# Reshaping a minibinder against a glucan branching enzyme

Our starting design was a 76-residue minibinder that lay against its target with its first two helices and the long loop between them. The target was a 1,4-alpha-glucan branching enzyme from Alphaproteobacteria, possibly just one domain of it. Every structure and outcome here was computed, and none was measured.

Target sequence: MATQHHGKSESHETRDHETIRRWAEERKAVPATVRGTARGDDEAGILRFDFVGDGQKREEALEEISWDEFFEKFDEAKLTFLYQDRTADGHVSRFNKFVRH

Starting binder: SERERVDRLLTEFLVGEDPDPIVEDPETERSADRLNKVAVRFLAAPRPSRALVRRADREYRYFMRLLRESRRRRAQ

Computed backbone of the complex, before any changes:
Amino acid sequence: MATQHHGKSESHETRDHETIRRWAEERKAVPATVRGTARGDDEAGILRFDFVGDGQKREEALEEISWDEFFEKFDEAKLTFLYQDRTADGHVSRFNKFVRH
Amino acid sequence: SERERVDRLLTEFLVGEDPDPIVEDPETERSADRLNKVAVRFLAAPRPSRALVRRADREYRYFMRLLRESRRRRAQ
């Protein structure tokens, strides 16, 4: 009975802004939008994270936005965040997905 | 066209209608990272090059193969 927690990858979903921000910040990611995908001046386009830690080069196709702008679009677009904390072999996971609910 | 097909697939990958895209291992995660990079570059480009279209298509198919294999292992 005590072994069901070891080595198992689980997916999670959330709409909680604090959970999403912490997940990203723990992985040295910044909130971003894909350039050219916004429909208007007052909203972000397709949402993404840009993982910028440890000397990684910034992705030129992404534009960093504030967390406020990110979550405004997230809520307006009625998104849910799908993510994993760790892979099945126990490494930190960066896999994430935004899906419409 | 090939470009239009790839556009649809990459948009679905980024904004997703698949509710269960679980990453189970480092190779699948690395593949997802590569696909994400090529997808954002593709979608940000007004006219993606043929090389970018082919690379995006290859990366998408490779990732989807890994993901399907991962799902089969979990289902057993």

At the end of the binder's first helix, Leu14 and Val15 rested on target Ile46, and the Phe13 backbone hydrogen-bonded to target Lys97. In the loop, Pro21 and Val23 covered target Phe95. Along the second helix, Asn36 hydrogen-bonded to target Arg48, Arg41 paired with target Glu59, and Val40 and Ala44 sat against target Ala61.

Each round made one or more swaps in the best binder so far, which I'll call the reference, and was judged against it.

1. With Glu29Asp, predicted association with the target seemed to hold. On the second helix, the glutamate had only grazed the target, whereas the shorter aspartate settled against target Thr87 and Ser93 and hydrogen-bonded to the serine. The backbone bond to target Lys97 also passed from binder Phe13 to Asp18. The closer fit brought no clear advantage, and the reference stayed.

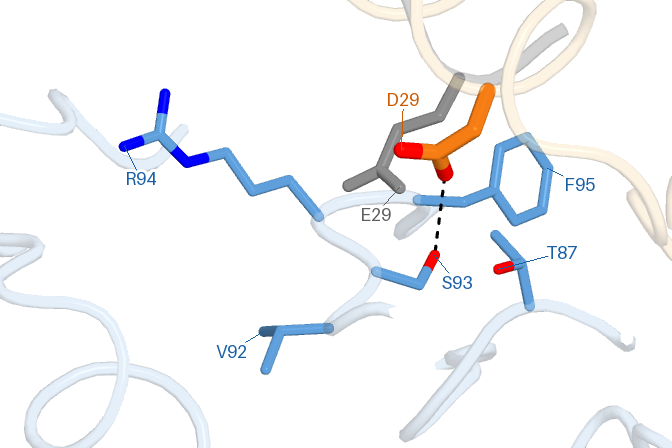
Glu29Asp near target Thr87, Ser93, Arg94 and Phe95, with the old side chain gray, the new one orange and target residues blue. Here and below, any dashes link polar atoms that lie close in one sampled model; the text follows the consensus of the predictions, so the two can differ.

2. Next came Val40Ile, and predicted affinity was maintained. Isoleucine occupied the same patch as valine, formed by target Val34, Glu59, Ala61 and Leu62. Apparently there was room for an extra carbon but no reward for it, so valine remained.

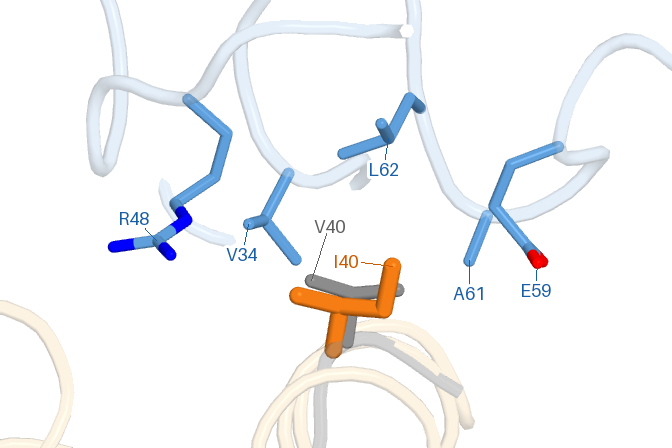
Val40Ile among target Val34, Arg48, Glu59, Ala61 and Leu62.

3. From what the model said, Asp33Lys likely had no effect on binding. Neither side chain made lasting contact with the target from this second-helix position, which may be why reversing the charge was tolerated. The swap was not kept.

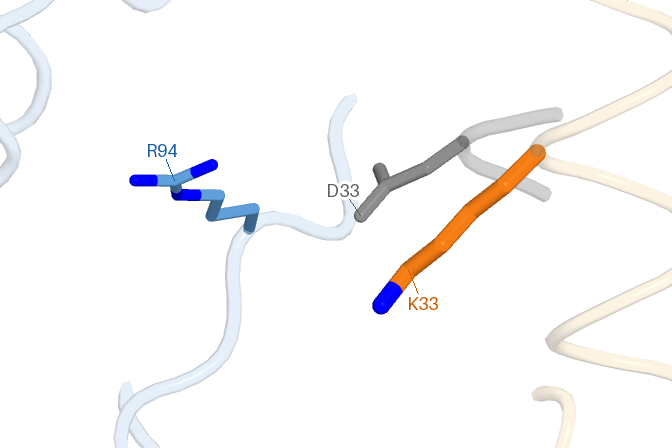
Asp33Lys near target Arg94.

4. With Val40Trp, predicted association seemed to deteriorate sharply. Valine had nestled among target Val34, Glu59, Ala61 and Leu62, but with tryptophan the binder could not be placed reliably. My inference is that a site able to take isoleucine could not take a bulky double ring. Valine stayed.

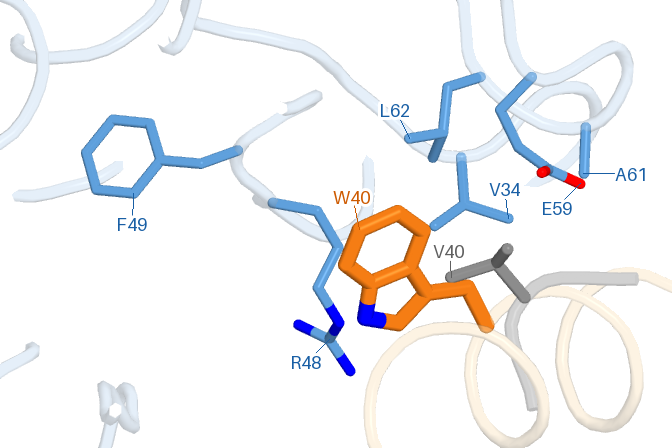
Val40Trp with target Val34, Arg48, Glu59, Ala61 and Leu62.

5. Val15Ile followed, and computed affinity was maintained. At the start of the loop, isoleucine preserved the contact with target Ile46 and also reached target Arg100. The added reach made no evident difference, and the reference was unchanged.

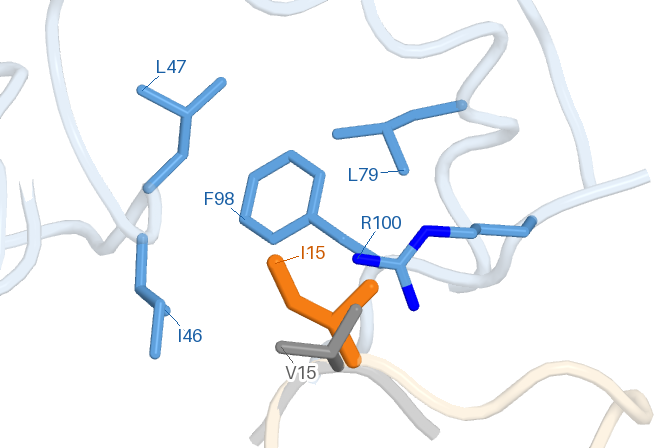
Val15Ile near target Ile46, Phe98 and Arg100.

6. According to the model, Glu12Met likely left binding unchanged. Both glutamate and methionine merely brushed target Lys97 from the first helix, suggesting that the charge contributed little in this pose. Glutamate was retained.

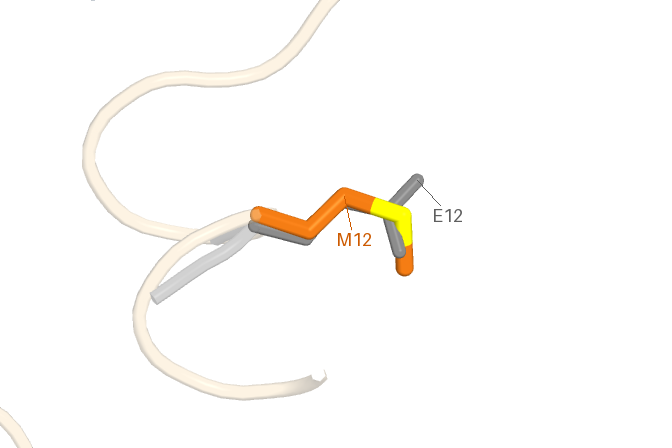
Glu12Met, with no target residue close enough to be drawn.

7. With Pro26Leu, predicted association seemed to improve. Proline, at the start of the second helix, had no lasting target contact, and leucine only skimmed target Asp89, so the contacts hardly explained the gain. Releasing proline's backbone constraint may have let the junction of loop and helix sit better. This design became the reference.

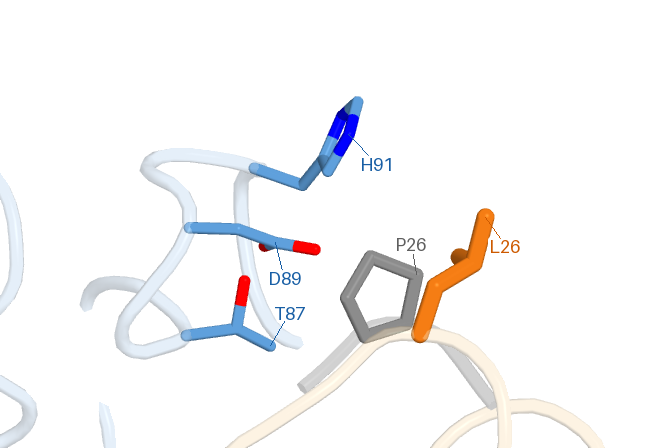
Pro26Leu near target Thr87, Asp89 and His91.

8. Glu29Asp returned on the new reference, and predicted affinity was maintained. By now the glutamate already hydrogen-bonded to target Ser93 and the backbone of target Arg94 and Phe95. Aspartate did the same while also leaning on target Thr87. Nearby, binder Leu26 met target His91, and binder Asp33 formed a salt bridge with target Arg94. Either acid seemed to suit the site, and the swap was set aside.

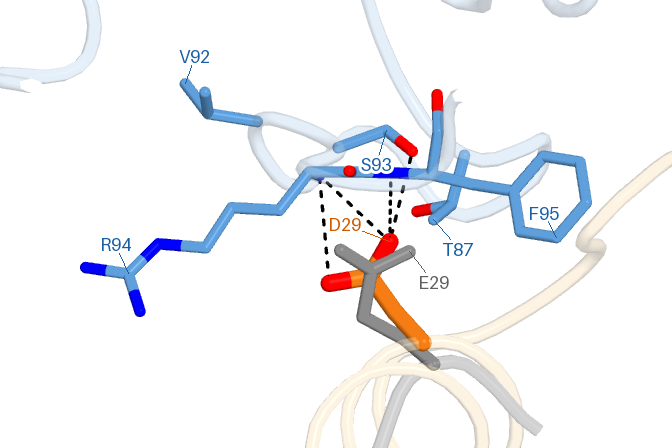
Glu29Asp beside target Thr87, Ser93, Arg94 and Phe95.

9. From what the model said, Val6Ile + Pro19Lys + Glu29Asp + Asn36Ser likely enhanced binding. Position 6, in the first helix, remained out of contact. In the loop, Lys19 formed a salt bridge with target Glu13 where proline had had no steady partner, and Ser36 preserved asparagine's hydrogen bond to target Arg48. The contacts of round 8 reappeared, and binder Gly16 gained a backbone-to-backbone bond with target Arg100. The new charge pair is a tempting explanation, but only Glu29Asp had been tried alone, so no single swap earned the credit. All four entered the reference.

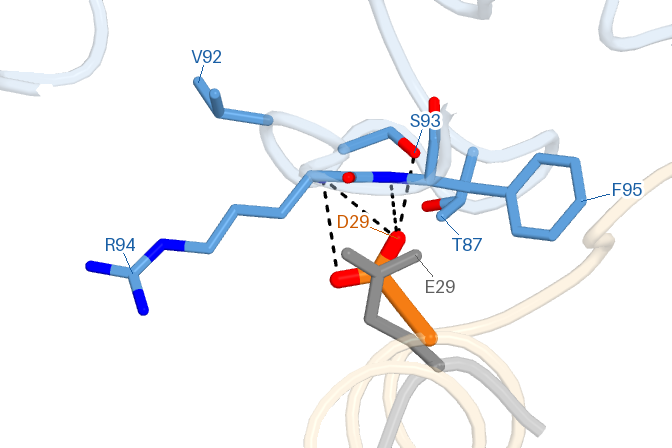
Glu29Asp, one of this round's swaps, beside target Thr87, Ser93, Arg94 and Phe95.

10. With Phe13Tyr + Asp25Asn + Ser36Thr + Arg41Lys, predicted association seemed to deteriorate. Tyr13 gained a backbone bond to target Lys97, position 25 still only grazed target Thr87 and Asp89, and Lys41 kept the salt bridge with target Glu59. Thr36, however, lost the hydrogen bond to target Arg48. Also gone were the links from binder Gly16 to target Phe98 and from binder Asp33 to target Arg94. Any of these losses could have contributed, and the set was dropped.

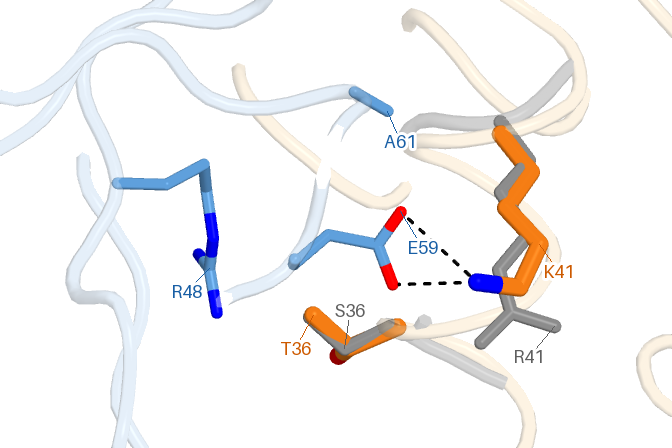
Arg41Lys and Ser36Thr with target Arg48, Glu59 and Ala61.

11. Then came Ser36Trp, and predicted affinity worsened greatly. Tryptophan lay against target Arg48 but gave up serine's hydrogen bond to it. Arginine is a hydrogen-bond donor, and both asparagine and serine had offered it an oxygen. Replacing that partner with a large ring probably explained the drop. Serine stayed.

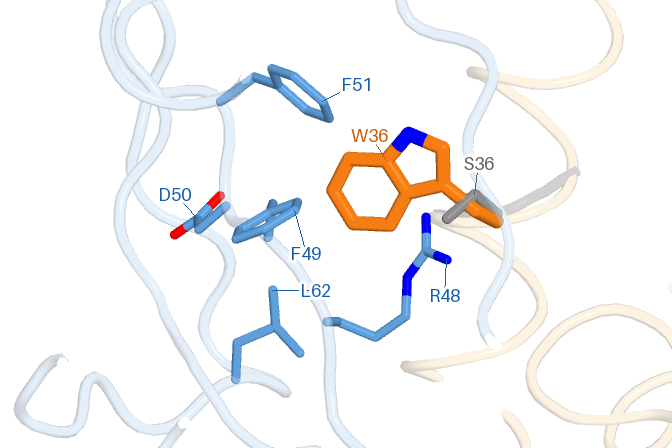
Ser36Trp near target Arg48, Phe51 and Leu62.

12. In the model's view, Asp18Gly + Glu24Leu + Asp33Gly + Leu43Gly likely diminished binding severely. In the reference, the Asp18 backbone had bonded to target Lys97, and the Glu24 backbone to target Ala88 and Asp89. Asp33 had paired with target Arg94, while Leu43 made only glancing contact. The variant had no dependable pose to compare. Glycines could have loosened the loop and second helix, but the cause remained open, and none of the swaps was kept.

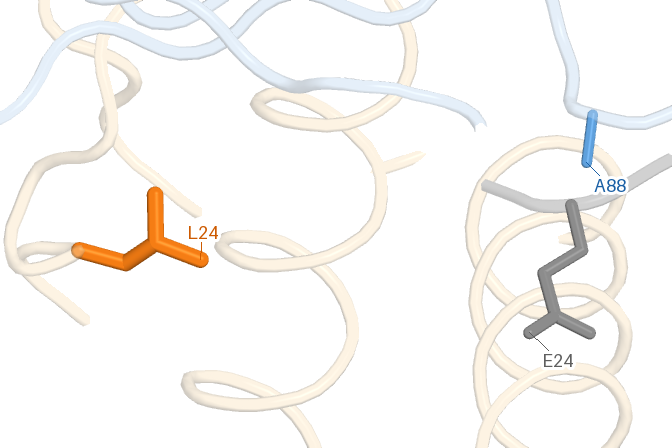
Glu24Leu near target Ala88, with the variant laid onto the reference's pose.

13. With Phe63Leu, predicted association seemed to hold. From the third helix, phenylalanine had just reached target Phe95, and leucine made no steady contact. Binder Ala32 also came off Phe95. Neither contact appeared to matter much, and the reference stood.

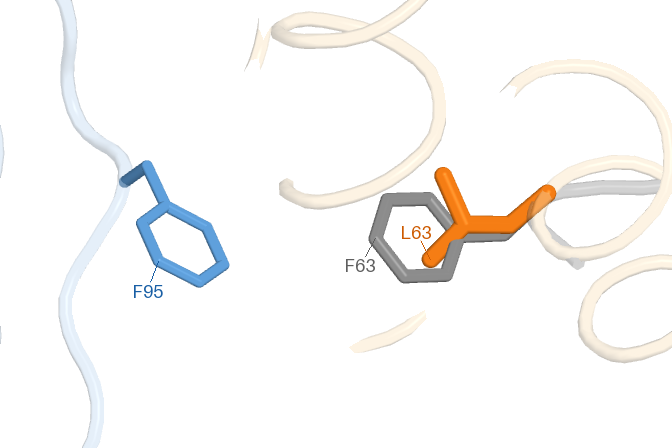
Phe63Leu near target Phe95.

14. The next set was Asp20Asn + Glu24Lys + Arg41Val + Ala44Met, and computed affinity worsened greatly. In the loop, Asn20 came against target Phe95, and Lys24 kept the backbone bonds to target Ala88 and Asp89. On the second helix, Val41 lost the salt bridge with target Glu59, and Met44 lay on target Val34 and Thr37 instead of Arg35 and Ala61. Although the loop made other new contacts, its Gly16 let go of the backbone of target Phe98 and Arg100. The lost charge and added bulk may have shifted the binder, though their effects could not be separated. The set was discarded.

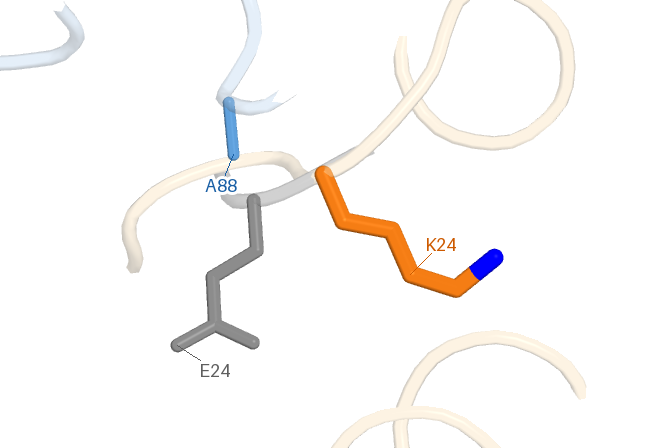
Glu24Lys near target Ala88.

15. From what the model said, Pro21Ile likely enhanced binding. Isoleucine kept the loop's hydrophobic contact with target Phe95 and added a backbone hydrogen bond to target Ser11. Proline lacks a backbone NH and restricts the chain, so replacing it plausibly made that bond possible. Binder Lys19 also settled onto target Glu13 and Val99. The gain came even though binder Ala32 left target Phe95 and binder Asp33 lost its salt bridge with target Arg94. This became the reference.

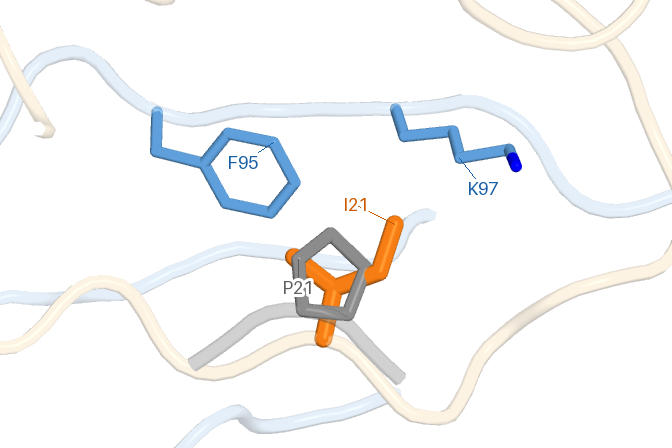
Pro21Ile beside target Phe95 and Lys97.

16. With Ile22Val, predicted association seemed to hold. Both side chains rested on target Ser9 from the loop, so isoleucine's extra carbon appeared dispensable. The reference was left as it was.

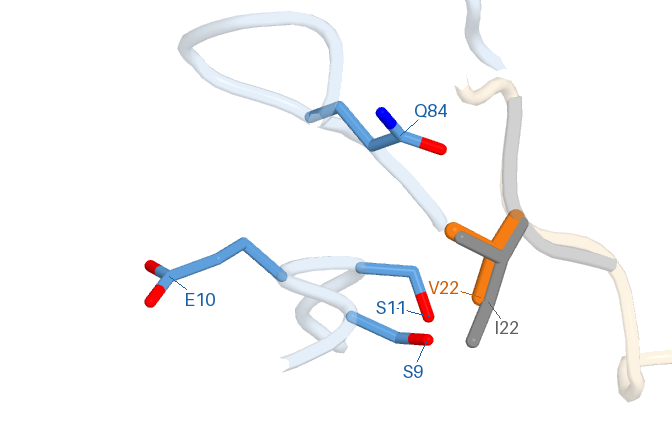
Ile22Val near target Ser9, Glu10, Ser11 and Gln84.

17. Ala44Leu followed, and predicted affinity worsened greatly. Alanine's methyl group had fitted against target Arg35 and Ala61, whereas the leucine variant found no reliable placement. The second helix probably passed too close to the target here for a larger side chain, a reading consistent with the methionine in round 14. Alanine stayed.

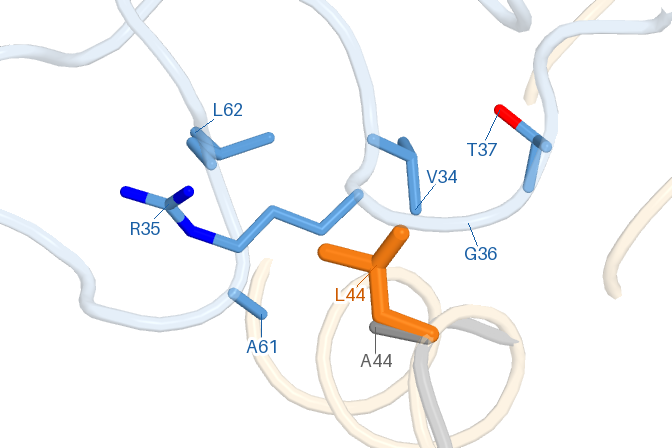
Ala44Leu near target Val34, Arg35, Thr37 and Ala61, with the variant laid onto the reference's pose.

18. According to the model, Leu9Gln likely had no effect on binding. This first-helix position had no lasting target contact with either the greasy side chain or the polar one, which probably explained the indifference. The swap was not carried forward.

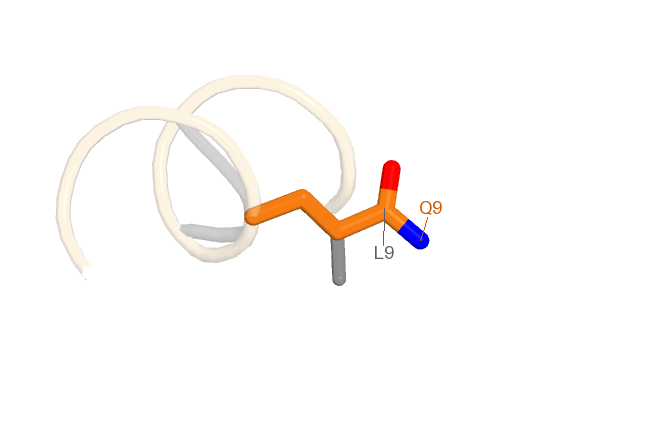
Leu9Gln, with no target residue close enough to be drawn.

The best design overall was the reference from round 15, carrying Val6Ile + Pro19Lys + Pro21Ile + Pro26Leu + Glu29Asp + Asn36Ser. Its predicted binding was far better than that of the starting design, and its interface was modelled with confidence.

Final binder: SERERIDRLLTEFLVGEDKDIIVEDLETDRSADRLSKVAVRFLAAPRPSRALVRRADREYRYFMRLLRESRRRRAQ

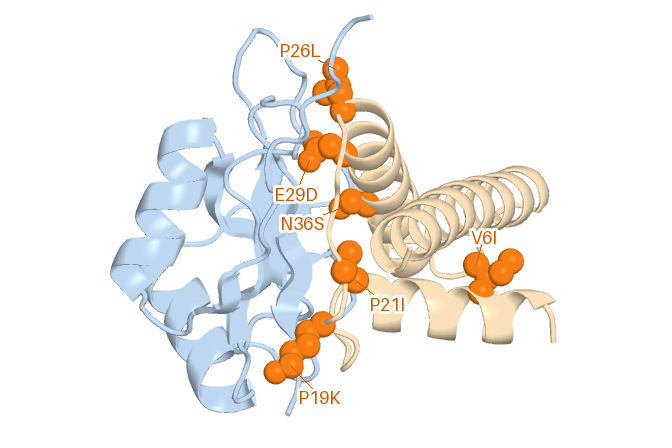
The whole final complex, with the target pale blue, the binder pale orange and the side chains that differ from the start as orange spheres.

So what did this target want? The predictions favored a loop that engaged it through the backbone, with binder Leu14 through Gly16 along target Phe98 and Arg100, Asp18 at target Lys97, Ile21 at target Ser11, and Val23 and Glu24 at target Gln84, Ala88 and Asp89. Hydrophobic side chains at binder positions 21 and 23 covered target Phe95. Isoleucine at 21 and leucine at 26 each outperformed proline, while lysine at 19, facing target Glu13, was favored as part of a group.

On the binder's second helix, the predictions favored an acid at 29 for target Ser93 and the neighboring backbone, and a small hydrogen-bond acceptor, serine or asparagine, at 36 for target Arg48. Valine or isoleucine suited position 40, and alanine suited 44. A positive side chain at 41 kept the salt bridge with target Glu59, although its value was never tested alone.

The clearest thing to avoid was bulk on that helix face, since tryptophan at 36 or 40 and leucine at 44 each sharply lowered predicted binding. Introducing several glycines at once also looked risky, on less direct evidence. Overall, the predictions favored compact side chains where the helix met the target, and fewer prolines in and beside the loop.